The starting design is a 71-residue helical minibinder that lays its third helix across a zinc ribbon domain-containing protein from Clostridia. Structures and outcomes here are all computed, and nothing has been measured at the bench.

Target: MATRQEIMREIDNLNKTIEDTNLRKEEALLNLGILVYQKVREGLLENDEIDRICEPIIGFDHVIYDSKVKIHNYKKQLEGIKCSCGANLNPEDRFCGTCGKKVELPVDNIEYITCERCLSDIDRTSTFCPCCGIKLFKLDLNKK

Starting design: MSKAIRKAVEEFKNMSKKERLEYADQLEKAAEEKDNELAEYLADNLRWEVRIGEISESGIALAIKALELLQ

This is the structural model for those sequences.
Amino acid sequence: MATRQEIMREIDNLNKTIEDTNLRKEEALLNLGILVYQKVREGLLENDEIDRICEPIIGFDHVIYDSKVKIHNYKKQLEGIKCSCGANLNPEDRFCGTCGKKVELPVDNIEYITCERCLSDIDRTSTFCPCCGIKLFKLDLNKK
Amino acid sequence: MSKAIRKAVEEFKNMSKKERLEYADQLEKAAEEKDNELAEYLADNLRWEVRIGEISESGIALAIKALELLQ
Repeated sequence: MATRQEIMREIDNLNKTIEDTNLRKEEALLNLGILVYQKVREGLLENDEIDRICEPIIGFDHVIYDSKVKIHNYKKQLEGIKCSCGANLNPEDRFCGTCGKKVELPVDNIEYITCERCLSDIDRTSTFCPCCGIKLFKLDLNKK
Repeated sequence: MSKAIRKAVEEFKNMSKKERLEYADQLEKAAEEKDNELAEYLADNLRWEVRIGEISESGIALAIKALELLQ
């Protein structure tokens, strides 16, 4: 017969197992949800209840994407007002008043195209739309 | 999040931008070798997040988990 202390140790071990297994389950369920959502967005799955659940997620995608792009653009503006030496720059300066270097504002190297499904302006180099997640067309995009 | 995935997330946070882009490329390549389109998408999205500097912690975990689930 197991002692009280042995029983309590086994309960503690089982609780740790439950906790770890629940976390792994939650990760798998999230991946399943993403897969199902992607299939719905691509028109590969149709189901009334699933479609109703997916509808607000479309809105969430736009808010998240637009917010990340805005944050990126604001951070680029902040970089453009600071010299590599650390001095703050006036918007019209051609040279840093502290170190004398020519002012070189950051340039956004991202070329944008329009997603054919959600119509967001997205990075041309993306294989999947960073807003709605559909796979972009198979044709060569480098001429745009 | 499993211990292995949590460790990978922490390592990713300590990487340079160049290293993060290389990591996302490695995930995408692994996904392509397995014909795992979900993982390809998650890796591609992670690369975009690195490119714009707005990285979600869940993006790394999701990409790694997708490779695990859809071998």

Along helix 3, the binder's E37, E40, Y41 and D44 gather around target loop residue F128, while its W48, E49 and I52 meet K68 on a target helix. The following binder loop reaches target K75, and helix 4 rests against target E27, L30 and N31. Each mutant is built on the best design so far, called the baseline, and compared with it.

The first mutant combines L38Q and R51E in helix 3. L38 lies against target N31, I34 and L35, and R51 forms a salt bridge with target D123. Predicted binding is greatly reduced, and no reliable complex emerges. A polar group at a greasy contact or an acid facing an acid could each be responsible.

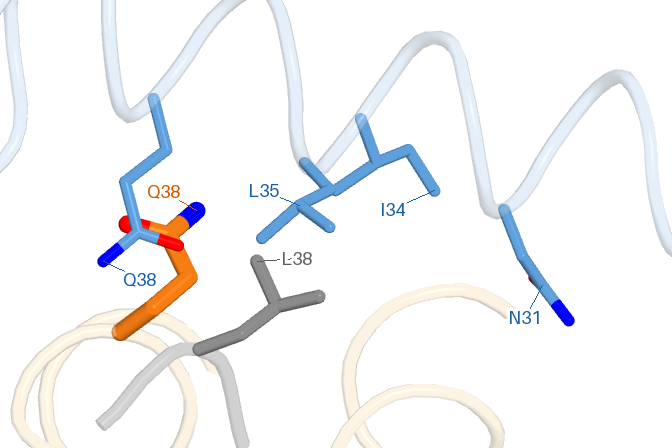
L38Q beside target N31, I34, L35 and Q38, with the old side chain gray, the new one orange and target residues blue. Dashes in these pictures mark polar contacts in a single prediction; some don't hold up in repeat predictions, and the text doesn't count them.

Next come N45T, E54Q and L62V. N45 in helix 3 grazes target P130, and L62 in helix 4 touches target L30. E54, in the loop between them, contacts target K68 and I71 and pairs with K75. The mutant ranks far lower. Its placement is uncertain, so contacts cannot show which change matters.

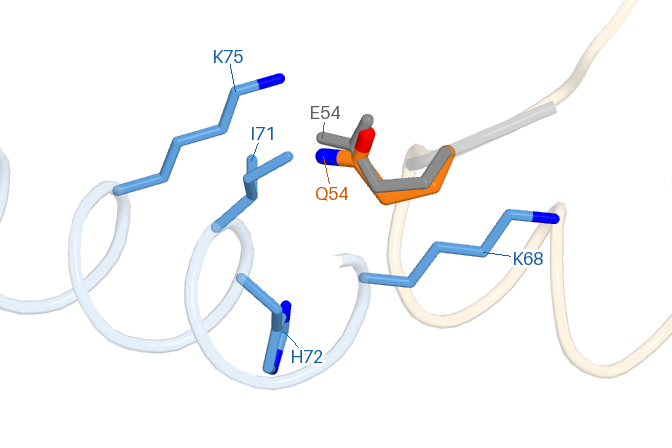
E54Q with target K68, I71, H72 and K75.

I5T alters a helix 1 residue with no lasting target contact, while N45H replaces the asparagine at the edge of target P130. Predicted binding is improved, and this becomes the baseline. H45 now rests on the proline, plausibly because its ring offers a broader surface, though I5T may also contribute.

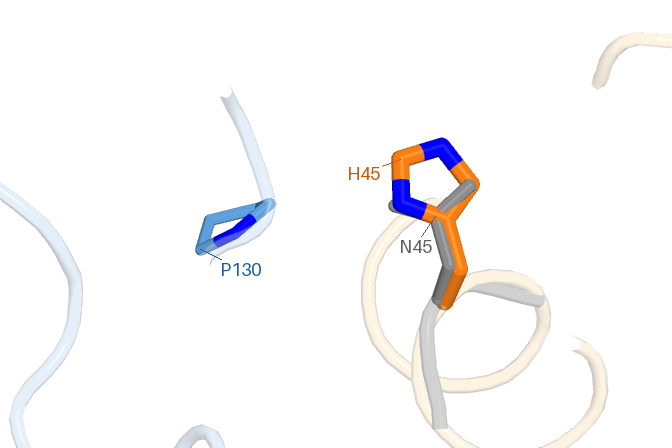
N45H with target P130.

M1L, E49D, E54L and L62M are made together. The backbone of M1 hydrogen-bonds to target E27, and E49 forms a salt bridge with target K68. E54 now adds a backbone hydrogen bond with that lysine to its earlier contacts, and L62 meets target L30. This is expected to be a much weaker binder, with no dependable pose. The shorter acid at position 49 may fail to reach its partner.

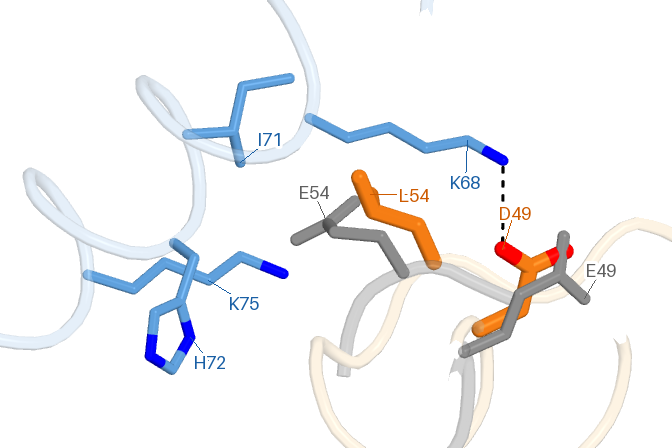
E54L and E49D near target K68, I71, H72 and K75.

Another mutant carries E37V, E54Q and L62Q. E37 touches target F128 but sits near the like-charged target E42, E54 pairs with target K75, and L62 contacts target L30. It ranks lower. All three replacements keep their packing and binder L69 gains contact with target N31, but the K75 salt bridge disappears, as does a hydrogen bond from binder S56 to target K68. No single loss clearly explains the drop.

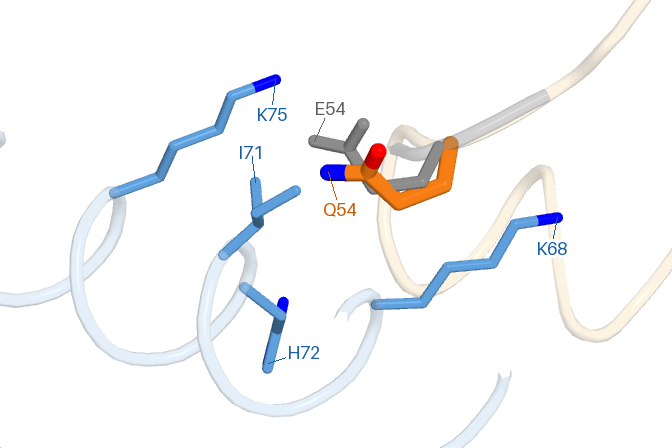
E54Q alongside target K68, I71, H72 and K75.

W48G, E54Y, L62T and K65S span much of the interface. W48 lies among target Y65, K68 and P130, E54 beside target K68, I71 and K75, and L62 and K65 against target L30 and E27 respectively. Predicted binding falls sharply, and the binder cannot be placed with confidence. Glycine removes a large aromatic surface and favors helices poorly, making it a likely contributor.

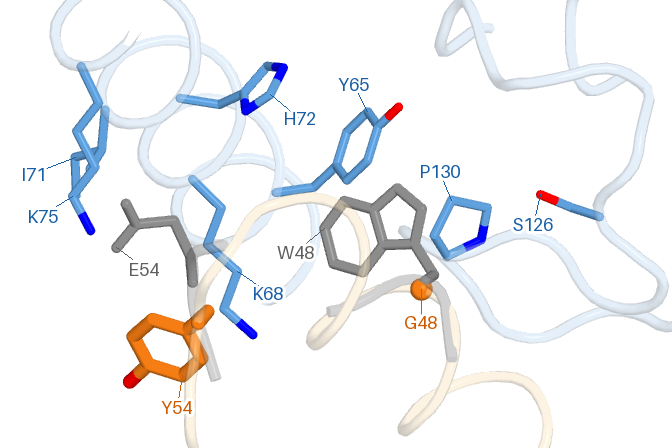
E54Y and W48G among target Y65, K68, I71, H72, K75, S126 and P130.

K29R changes a helix 2 residue without a steady target partner, and E49Q neutralizes the acid paired with target K68. The pair ranks far below the baseline and yields no trustworthy complex. Loss of the salt bridge is the likelier cause, since glutamine keeps the length but not the charge.

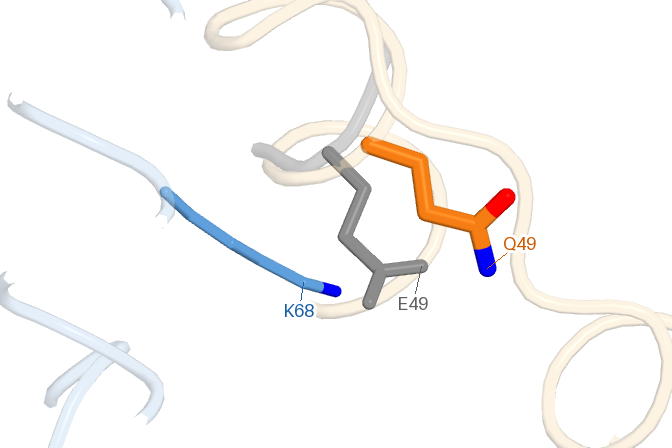
E49Q with target K68, the mutant laid onto the earlier design's pose.

E49D alone shortens the same partner of target K68 by one methylene. The mutant is predicted to bind much more weakly, again without a settled pose. Charge alone is evidently insufficient, and the salt bridge probably depends on glutamate's reach.

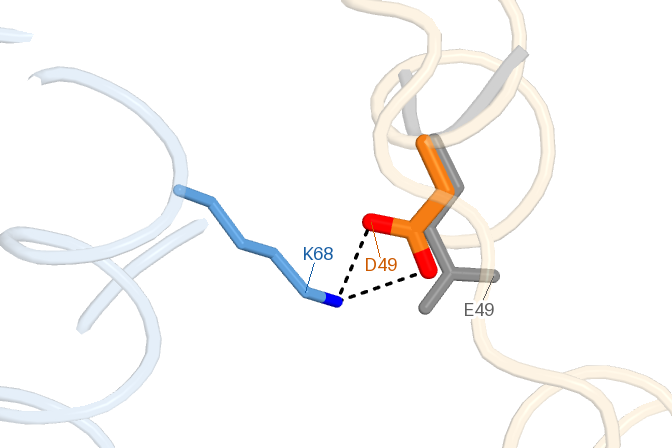
E49D with target K68.

E28I replaces a helix 2 glutamate that only brushes target T127. It ranks higher and is carried forward. I28 makes no persistent target contact, but binder R47 gains a hydrogen bond to target T125, and binder L69 settles against target N31. The benefit seems indirect, perhaps through better packing of the binder's own helices.

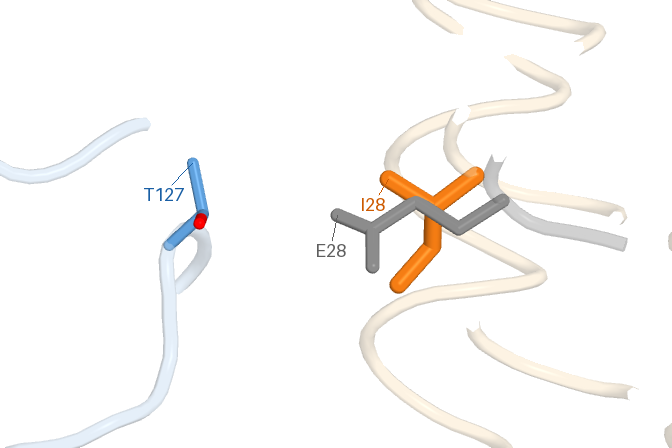
E28I with target T127.

L38G, D44N, E54G and A66Y follow. L38 contacts target N31, I34 and L35, and D44 hydrogen-bonds to the backbone of target T127 and F128. E54 meets target K68, I71 and K75, while A66 in helix 4 skims target N31. Predicted binding is severely reduced, leaving no reliable arrangement to inspect. Lost packing, added flexibility and weaker backbone recognition could all play a part.

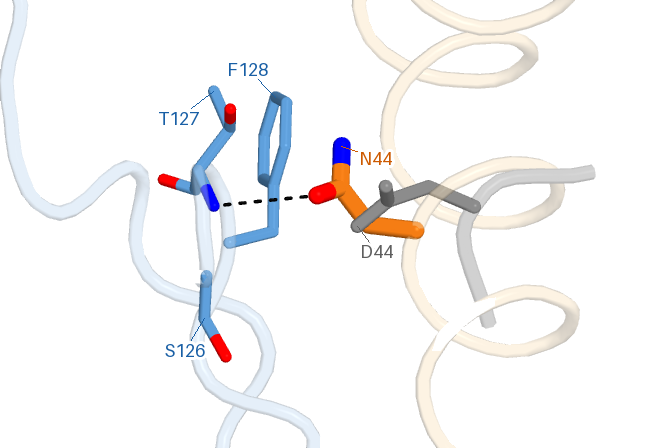
D44N with target S126, T127 and F128.

E54V by itself removes the loop acid that lies on target K68 and I71 and pairs with K75. Predicted binding is essentially unchanged, so the baseline stays. Valine keeps the packing. Binder G53 gains a backbone hydrogen bond to target K75 and binder K65 a salt bridge to target E27, while binder S56 loses its bond to target K68. The charge at position 54 thus appears dispensable, possibly because other contacts compensate.

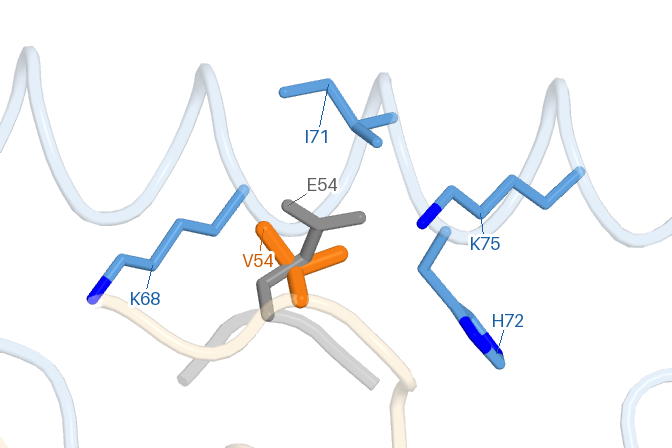
E54V with target K68, I71, H72 and K75.

The next mutant has E40I, L42K, R47A and E54T. In helix 3, E40 touches target F128 and pairs with target K135, L42 lies on target I34, and R47 bonds to target T125. E54 retains its contacts with target K68, I71 and K75. This combination ranks far lower. I40 and T54 preserve packing but lose their salt bridges, K42 hydrogen-bonds to target N31, and A47 falls out of contact. The cost may come from losing polar links to the target's loops or from putting a charge at a hydrophobic site.

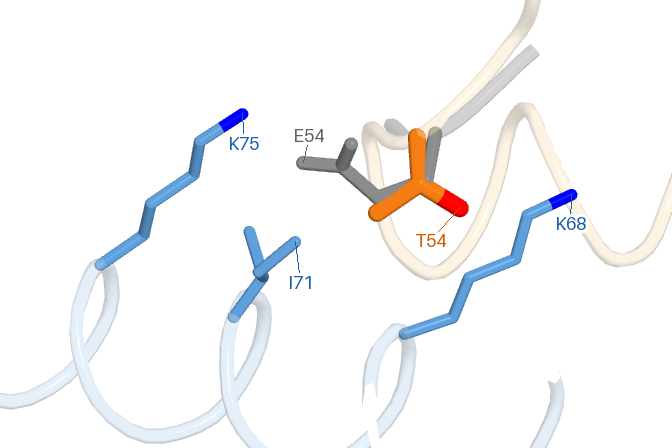
E54T with target K68, I71 and K75.

L62N, K65R and L69E all sit in helix 4, where L62 contacts target L30 and I34, K65 target E27 and N31, and L69 target A28 and N31. The result is expected to be a stronger binder and becomes the baseline. N62 keeps target I34, R65 keeps target E27, and E69 hardly reaches target N31. Hydrogen bonds appear from binder Y41 to target R41 and from the binder's M1 backbone to target E27, although binder L38 and Y41 lose some packing. These mixed shifts do not readily explain the gain.

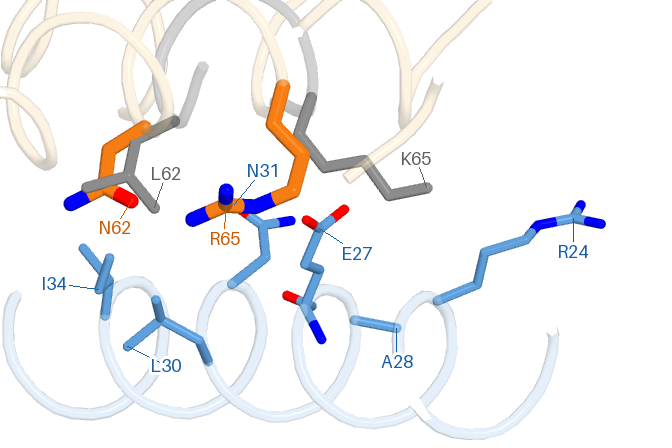
K65R and L62N near target R24, E27, A28, L30, N31 and I34.

E37V, L38V, W48V and R51N run along helix 3. E37 touches target F128, and L38 target I34 and L35. W48 contacts target Y65, K68, D123 and P130, and R51 engages target D123 and T125. Much weaker binding is predicted, with no convincing docked structure. The shorter side chains probably leave gaps in the interface, besides giving up the salt bridge to target D123.

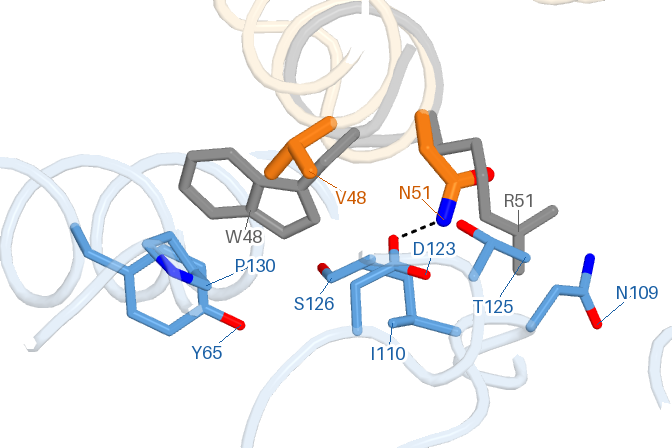
W48V and R51N among target Y65, N109, I110, D123, T125, S126 and P130.

D44N alone puts an amide in place of the carboxylate bonded to the backbone of target T127 and F128. Predicted binding is greatly reduced. N44 still touches target F128, but the backbone bonds vanish, along with those from binder R47 to target T125 and binder Y41 to target R41. Aspartate can accept hydrogen bonds through both oxygens, so replacing one with a donor likely spoils the match to the loop's NH groups.

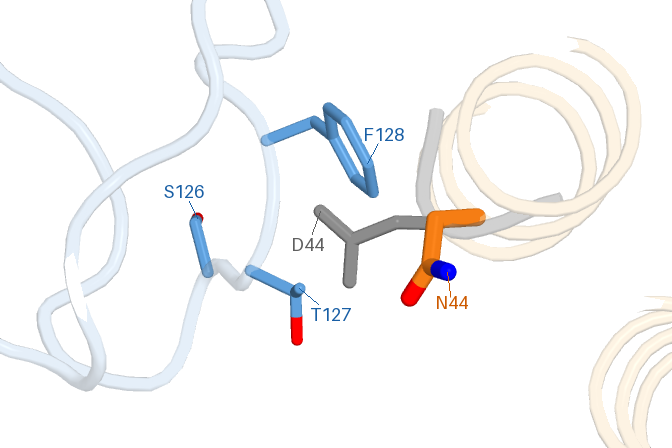
D44N beside target S126, T127 and F128.

Q26E, E54V, G59A and L67R are combined. Only E54 has steady partners, target K68, I71 and K75; Q26 is in helix 2, and G59 and L67 are in helix 4. The mutant is predicted to bind more tightly, and all four changes are kept. V54 retains the backbone bond to target K68 and nestles against target K68, I71 and H72. Binder E49 adds packing against that lysine, and binder Y41 trades its bond to target R41 for contact with target I34. Since E54V alone was neutral on an earlier baseline, the other changes may contribute, for example by alanine steadying helix 4.

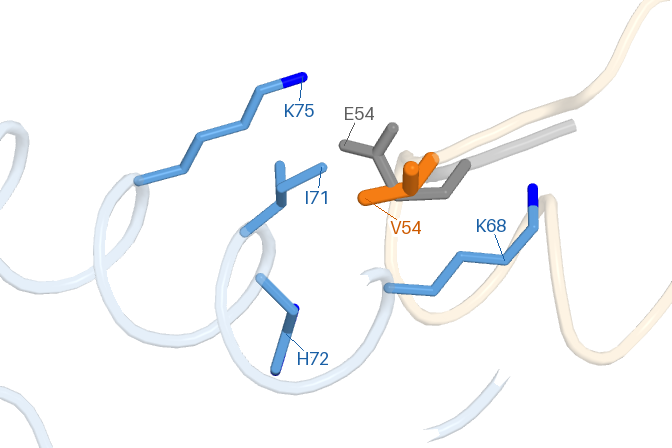
E54V alongside target K68, I71, H72 and K75.

This is the best design overall, and it ranks far higher than the start. It carries I5T, Q26E, E28I, N45H, E54V, G59A, L62N, K65R, L67R and L69E.

Final design: MSKATRKAVEEFKNMSKKERLEYADELIKAAEEKDNELAEYLADHLRWEVRIGVISESAIANAIRAREELQ

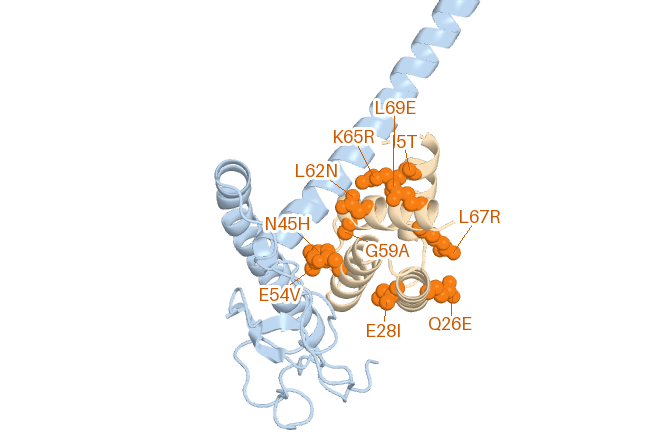
The final complex, with the target pale blue, the binder pale orange and side chains that differ from the start as orange spheres.

Against this target, the predictions favor an interface carried by binder helix 3. The clearest preferences, each isolated by a single change, are aspartate at 44 for the backbone of target T127 and F128, and glutamate at 49 for target K68. Combined changes suggest keeping leucine at 38 near target I34, tryptophan at 48 between target Y65 and P130, and charged residues at 40, 47 and 51 for target K135, T125 and D123. The best model also sets binder Y41 against target F128 and binder H45 against target P130.

Binder position 54 accepts valine as readily as glutamate, helix 4 can take some polar replacements, and changes outside the interface can improve predicted binding. The predictions argue against shrinking the large side chains on helix 3, neutralizing the acid at 44 or shortening the one at 49, however conservative those last changes look.